Scientist: The target is an AtuA-like ferredoxin-fold domain-containing protein, possibly just one domain of it, and the binder is an antibody Fv.

Target: MKKIQLKKIAHARSGDKGDSSNVGLIAYKQEYYPILCAQVTPEAVRRHFSKIANGPVDRYEVPNLLALNFIIHDSLGGGGTESLKTDAQGKTHGMGLLEMEIEVPDDLIVA

Starting Fv: VH: QVQLQQSGPELEKPGASVKISCKASGYTFTNYNMNWVKQSHGKSLEWIGLIIVQGGYTSYNQKFRGKATLTVDKSSSTAYMDLLSLTSEDSAVYFCARQKPSEENPDYWGSGTPVTVSS VL: DIELTQSPAIMSASPGEKVTMTCSASSSVFSIHWYQQKSGTSPKRWIYDTSKLASGVPGRFSGSGSGNSYSLTISSVEAEDDATYYCQQQRGLSITFGSGTKVEIK

Folding the sequences together gives this model.
């Protein structure tokens, strides 16, 4: 197993509604999806955003799109588009999620 | 009804290998991942590793790298663990335990397979 | 790796007593899960996500804690609670179990 950031195997999109953030995580390839499912758990996401989110994280699986959709409750800020909600360094929640490190097989081919 | 039916007790000599099976029923096998756990006689639980059933990807406790090999057969809904180069320290009960990918805790455990390695 | 230390290792209780056991993590974790194992049987998921009772678990059981200190409480023990209780955590794909607390009911 080797450590990589999610951005090597997935793309992310984010948006906000009220005090919650909606983040989509989309695998680039079908073979990456089970790895994302096993490691990008609601708890892993909650740990990753622990400085800015105080509520639970819900995960919804959309396997036909190779996607995981997250609702991060009690995150920073009110409504807006994903481009209008950023942290102190100007990152959207989607950009922040892509920085998460996970373990993948040593022989897994990544971008 | 969920069942994880493990293969029966094994008695082996030092240096031998053993293959333990864990046959799943009562759920969709590919929707869960499979853990393996060692329990030495009357002692604590040691995590051996995990296999991500859909991809066949494995993650091992460093202690068991080179000792244990995890595989699955999706067509028979069966998980396997091979233990290599057995010693008396490998004498234990071995459990399979399924886990939802969305959760960080195994939710159902197999009946256990006792392995005894003669001294 | 995160080590989980359970205390006490063994305890005795009479029916009706309140019992509390602890699970200490070597570094901060976000949740702890608990398993009950009766002698000669496999472990059963008992409490997950720190405080959620697994299906069929009696309401006398509760879990609490945060950071590196967690506990399992039985408000009024019954004879069927005689078992060993293990805590568990996961980081990435790696799972760690605690050393166990054996509860003996007199």

Where is the site?

Colleague: It is mainly helical, running from Glu31 to Arg47, with nearby strands and loops. Numbering is sequential along each chain, not an antibody scheme. Binder residues carry VH or VL, and unmarked ones are the target's. Structures and outcomes alike come from computed predictions, with no assay behind them.

Scientist: Take VH E104Q. The glutamate packs against Thr41, hydrogen-bonds to it and forms a salt bridge with Arg47.

Colleague: That is predicted to be harmful. The pose changes, and the glutamine rests on Ala38 instead. The carboxylate probably helps position the loop in a way a neutral amide cannot.

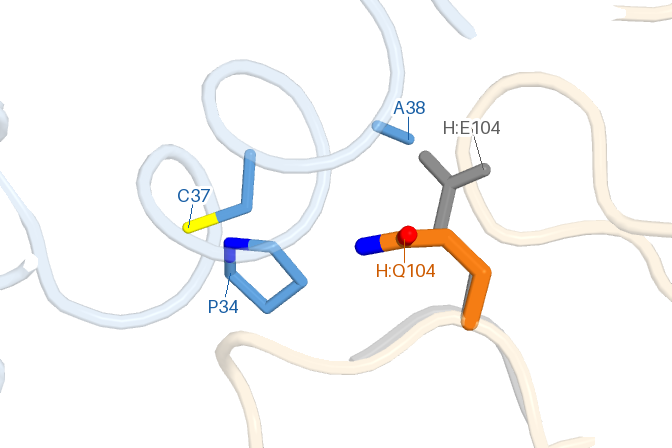
VH E104Q near Pro34, Cys37 and Ala38, with the old binder laid onto the new pose (old side chain gray, new orange, target residues blue). In every panel, a dashed line is a polar contact in that particular model; some don't hold up in repeat predictions, and the text doesn't count them.

Scientist: What about VH Q54F? The glutamine lies against Pro34.

Colleague: It is predicted to be very harmful. No reliable pose emerges, so we can only guess that the ring is too bulky there.

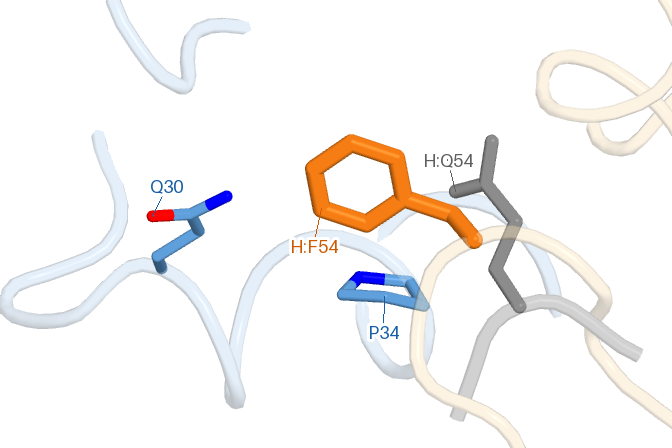
VH Q54F with Gln30 and Pro34.

Scientist: VH Ser102 only grazes Cys37, Thr41, Pro42 and Arg59. How does S102G fare?

Colleague: This candidate is predicted to be helpful and becomes the incumbent. The glycine makes a backbone-to-backbone hydrogen bond with Cys37, and the VH Pro101 backbone gains one to Arg59, though VL Phe30 leaves Ser50. Removing the side chain likely lets the main chain settle against the target.

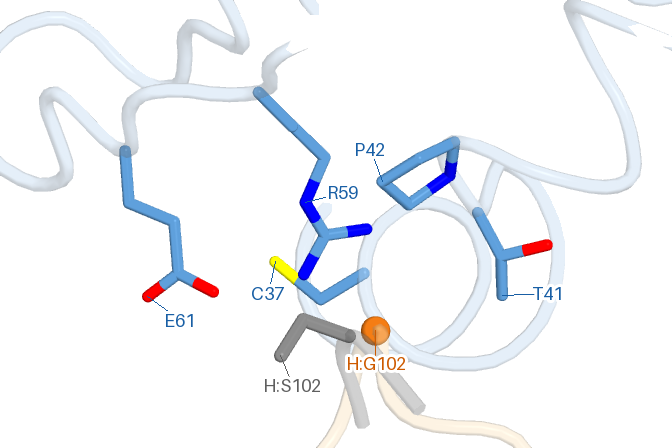
VH S102G with Cys37, Thr41, Pro42, Arg59 and Glu61.

Scientist: Now VH Y57M with VH S59Q. The tyrosine hydrogen-bonds to the Glu31 backbone and packs on Ile35 and Pro105, while the serine skims Met1 and Glu103.

Colleague: The pair is predicted to be severely harmful, leaving no trustworthy pose. Methionine lacks both ring and hydroxyl, a plausible cause, but the glutamine may share the blame.

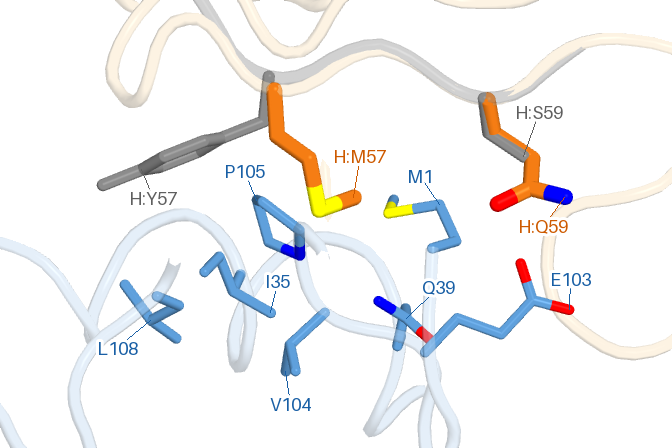
VH Y57M and S59Q laid onto the earlier pose, with Met1, Ile35, Gln39, Glu103, Val104, Pro105 and Leu108.

Scientist: And VH N33L with VH N105Y? The first asparagine brushes Ala38, and the second has no stable contact.

Colleague: Together they are predicted to be helpful, and both enter the incumbent. The leucine packs on Ala38, while the tyrosine makes no lasting contact. VL Phe30 regains Ser50, and VL Leu93 loses Ala38. Leucine should suit alanine's methyl group, but neither mutation can be credited alone.

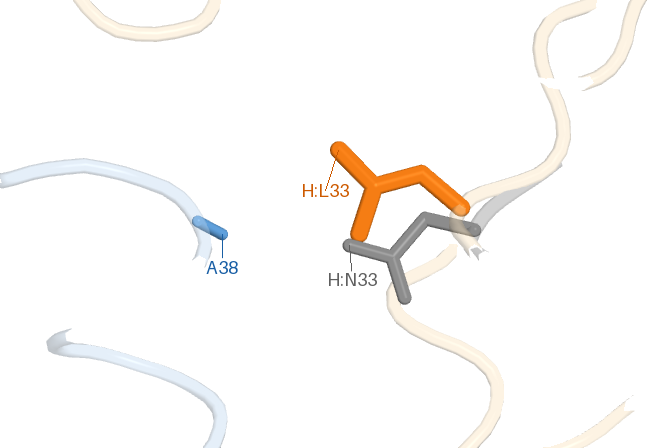
VH N33L with Ala38.

Scientist: VL Gln90 hardly reaches Arg47. What does Q90K do?

Colleague: It is predicted to be helpful and is carried forward. The lysine only grazes Ala38, Thr41, Glu43 and Arg47, but VL Ser31 gains a hydrogen bond to Glu43. Meanwhile VH Glu104 loses its salt bridge and sits near the like-charged Glu43, and VL Phe30 leaves Ser50 again. The added positive charge may ease that acidic cluster, though the contacts don't settle it.

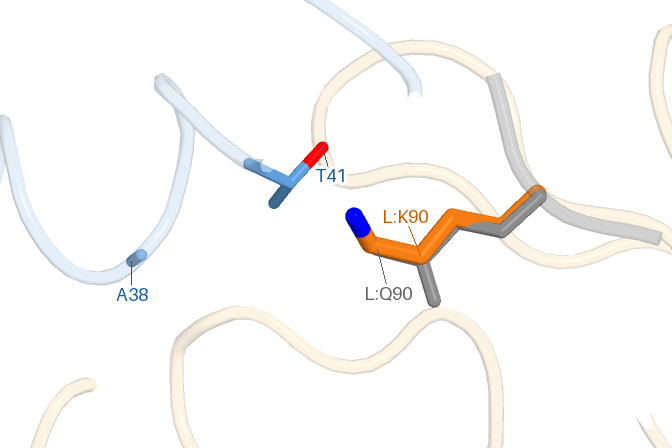
VL Q90K with Ala38 and Thr41.

Scientist: Then VL S31W, replacing the serine that bonds to Glu43?

Colleague: That mutation is predicted to be harmful. Tryptophan packs against Glu43 without the hydrogen bond, probably a poor trade beside a carboxylate.

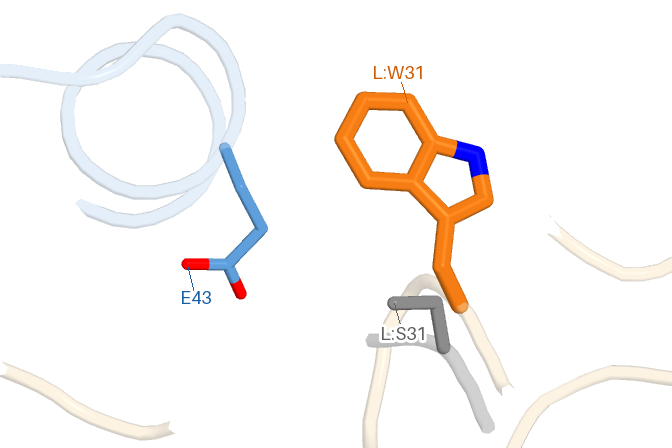
VL S31W with Glu43.

Scientist: Consider VH E104T with VL L93F. The glutamate bonds to Thr41 and packs on it and Glu43, and the leucine lies on Ala38 and Gln39.

Colleague: This candidate is predicted to be strongly harmful, and the pose shifts. The threonine has no steady contact, while the phenylalanine spreads across Met1, Ile35, Ala38, Gln39 and Pro105. VH Ile52 and VH Tyr57 gain other packing, but VH Leu33 and VH Ile52 lose Ala38, and VH Tyr57 loses its Glu31 bond. Extra packing apparently cannot replace those anchors, whichever mutation dislodges them.

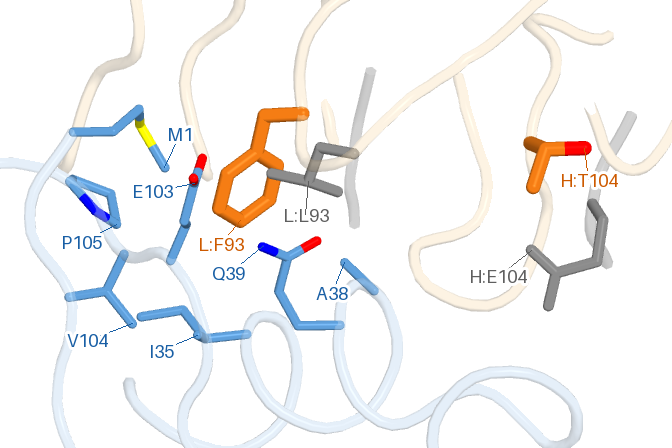
VL L93F and VH E104T with Met1, Ile35, Ala38, Gln39, Glu103, Val104 and Pro105.

Scientist: What if VL S31H replaces the serine bonded to Glu43?

Colleague: Histidine is predicted to be harmful. It scarcely meets Glu43. Like tryptophan, it loses the bond, suggesting that a small hydroxyl fits this spacing better than a ring.

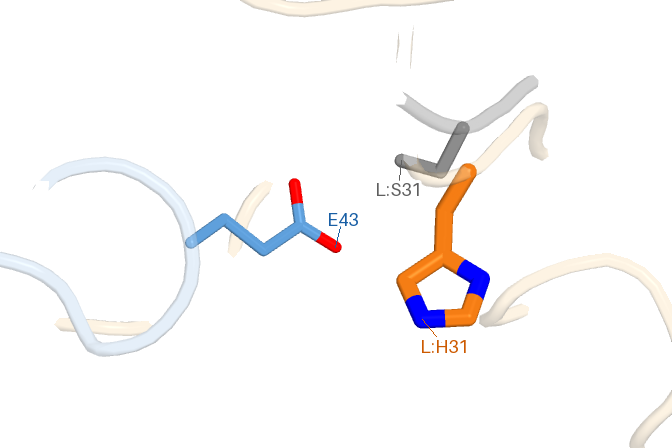
VL S31H with Glu43.

Scientist: Next is VH S59M with VL F30E. The serine skims Met1 and Glu103, and the phenylalanine covers Glu43, Arg46 and Arg47.

Colleague: The combination is predicted to be highly harmful, with no dependable pose. Glutamate might seem to suit the arginines, but it gives up the ring and could repel Glu43. The methionine's share is unknown.

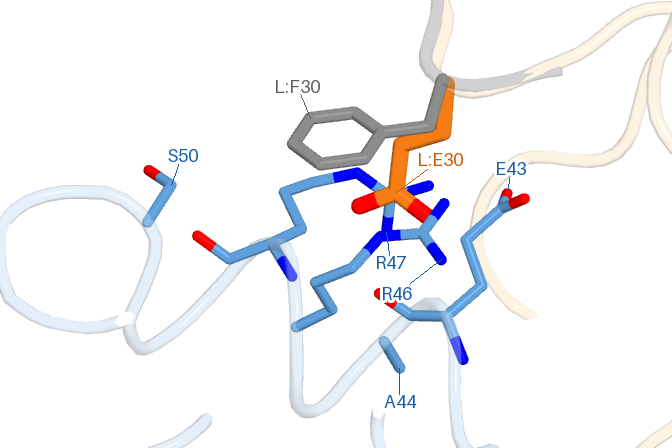
VL F30E laid onto the earlier pose, with Glu43, Ala44, Arg46, Arg47 and Ser50.

Scientist: How about VH P101S? The proline packs on Cys37, and its backbone bonds to Arg59.

Colleague: It is predicted to be harmless but no improvement, so the incumbent stays. Serine keeps the Arg59 bond and hydrogen-bonds to the backbones of Cys37 and Ala38, perhaps offsetting the lost packing.

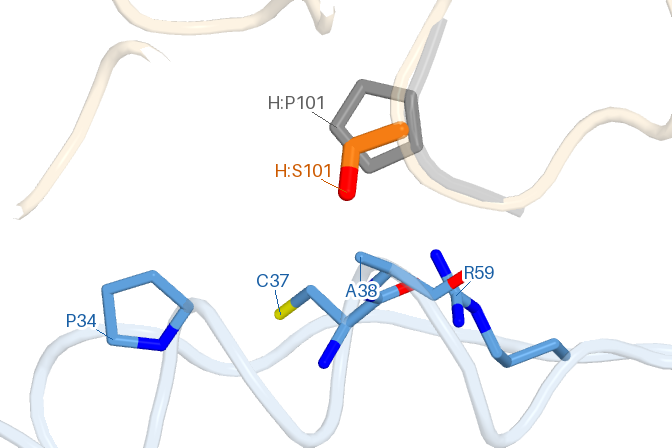
VH P101S with Pro34, Cys37, Ala38 and Arg59.

Scientist: And VH T58L with VL F30Q? The threonine brushes Met1, and the ring lies across Glu43, Arg46 and Arg47.

Colleague: These are predicted to be very harmful together. The leucine still only brushes Met1, and the glutamine retains just Arg47. VL Asp49 now sits near the like-charged Glu43, in place of VH Glu104. Lost aromatic coverage is a likely cause, though it isn't isolated.

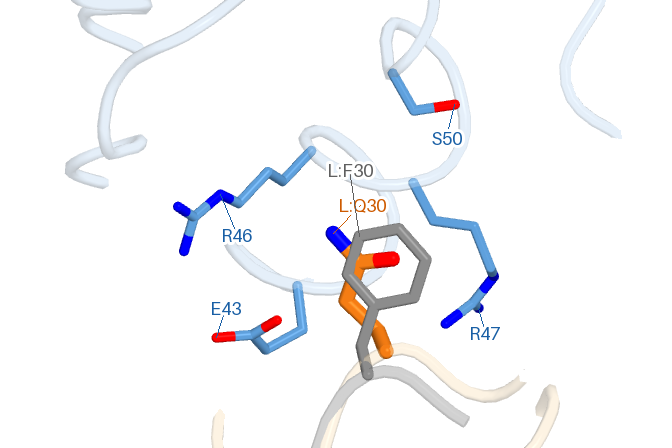
VL F30Q with Glu43, Arg46, Arg47 and Ser50.

Scientist: Take VH S59V with VH G102T. The serine grazes Met1 and Glu103, and the glycine has its backbone bond to Cys37.

Colleague: The pairing is predicted to be markedly harmful. The pose shifts, with valine on Met1 and Pro105 and threonine on Glu61. Despite new packing by VH Ile52 and VH Tyr57, the Cys37 bond goes, VH Pro101 loses Cys37 and Arg59, and VH Glu104 loses its Thr41 bond. A branched side chain may push the loop away, although valine could contribute.

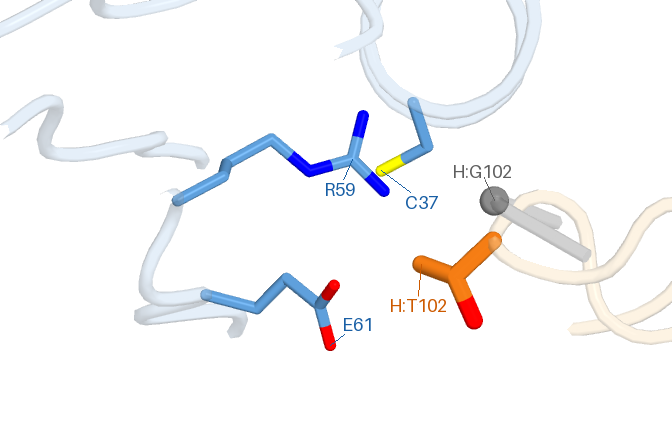
VH G102T with Cys37, Arg59 and Glu61, the old binder laid onto the new pose.

Scientist: What of VH E104F? The glutamate bonds to Thr41 but sits against the acidic Glu43.

Colleague: Phenylalanine is predicted to be deeply harmful, and no convincing pose remains. Every replacement here forfeits the Thr41 bond, which seems to matter more than relieving repulsion.

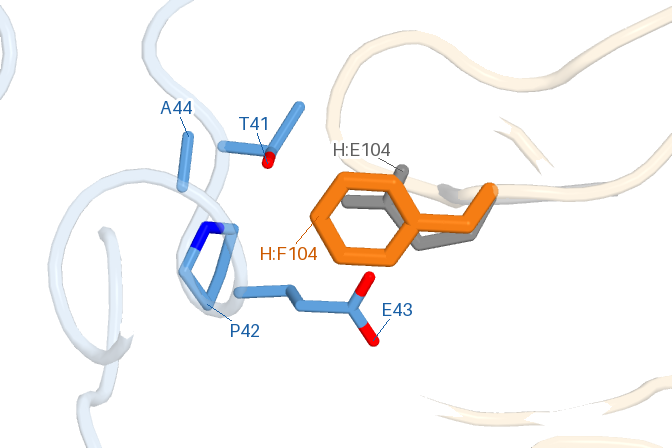
VH E104F laid onto the earlier pose, with Thr41, Pro42, Glu43 and Ala44.

Scientist: And VL F30W, changing the ring over Glu43, Arg46 and Arg47?

Colleague: That is predicted to be harmless, about level with the incumbent, and is not kept. Tryptophan holds those contacts and adds Ser50. Either ring can presumably lie across these long side chains.

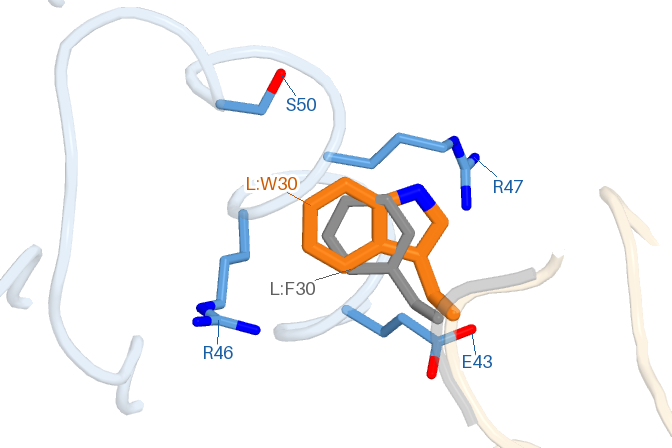
VL F30W with Glu43, Arg46, Arg47 and Ser50.

Scientist: Which design is best overall?

Colleague: The incumbent, carrying VH N33L, S102G and N105Y with VL Q90K. It is predicted to be far better than the start, with a confidently modelled interface.

Final Fv: VH: QVQLQQSGPELEKPGASVKISCKASGYTFTNYLMNWVKQSHGKSLEWIGLIIVQGGYTSYNQKFRGKATLTVDKSSSTAYMDLLSLTSEDSAVYFCARQKPGEEYPDYWGSGTPVTVSS VL: DIELTQSPAIMSASPGEKVTMTCSASSSVFSIHWYQQKSGTSPKRWIYDTSKLASGVPGRFSGSGSGNSYSLTISSVEAEDDATYYCQQKRGLSITFGSGTKVEIK

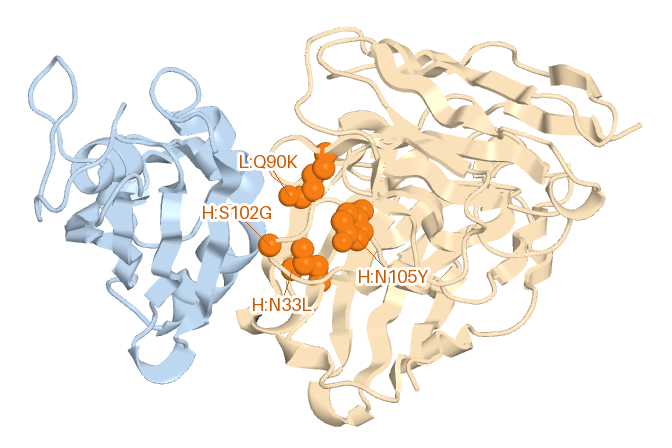
The final complex, target pale blue and binder pale orange, with side chains that differ from the start as orange spheres.

Scientist: So what does this target want?

Colleague: The predictions favor nonpolar packing around Pro34, Ile35, Ala38 and Gln39, from VH Leu33, VH Ile52, VH Tyr57 and VL Leu93, with the tyrosine also bonding to the Glu31 backbone. They favor glycine at VH 102 and proline or serine at VH 101, for backbone bonds to Cys37 and Arg59. Around Thr41 and Glu43 they favor glutamate at VH 104, serine at VL 31 and lysine at VL 90, with an aromatic at VL 30 extending over Arg46 and Arg47.

They disfavor phenylalanine in place of VH Gln54, rings at VL 31 and the tested replacements of VH Glu104. Polar residues at VL 30 and changes at VH 59 also look risky, though these appear only in pairs. Added packing does not seem worth the loss of a well-placed hydrogen bond.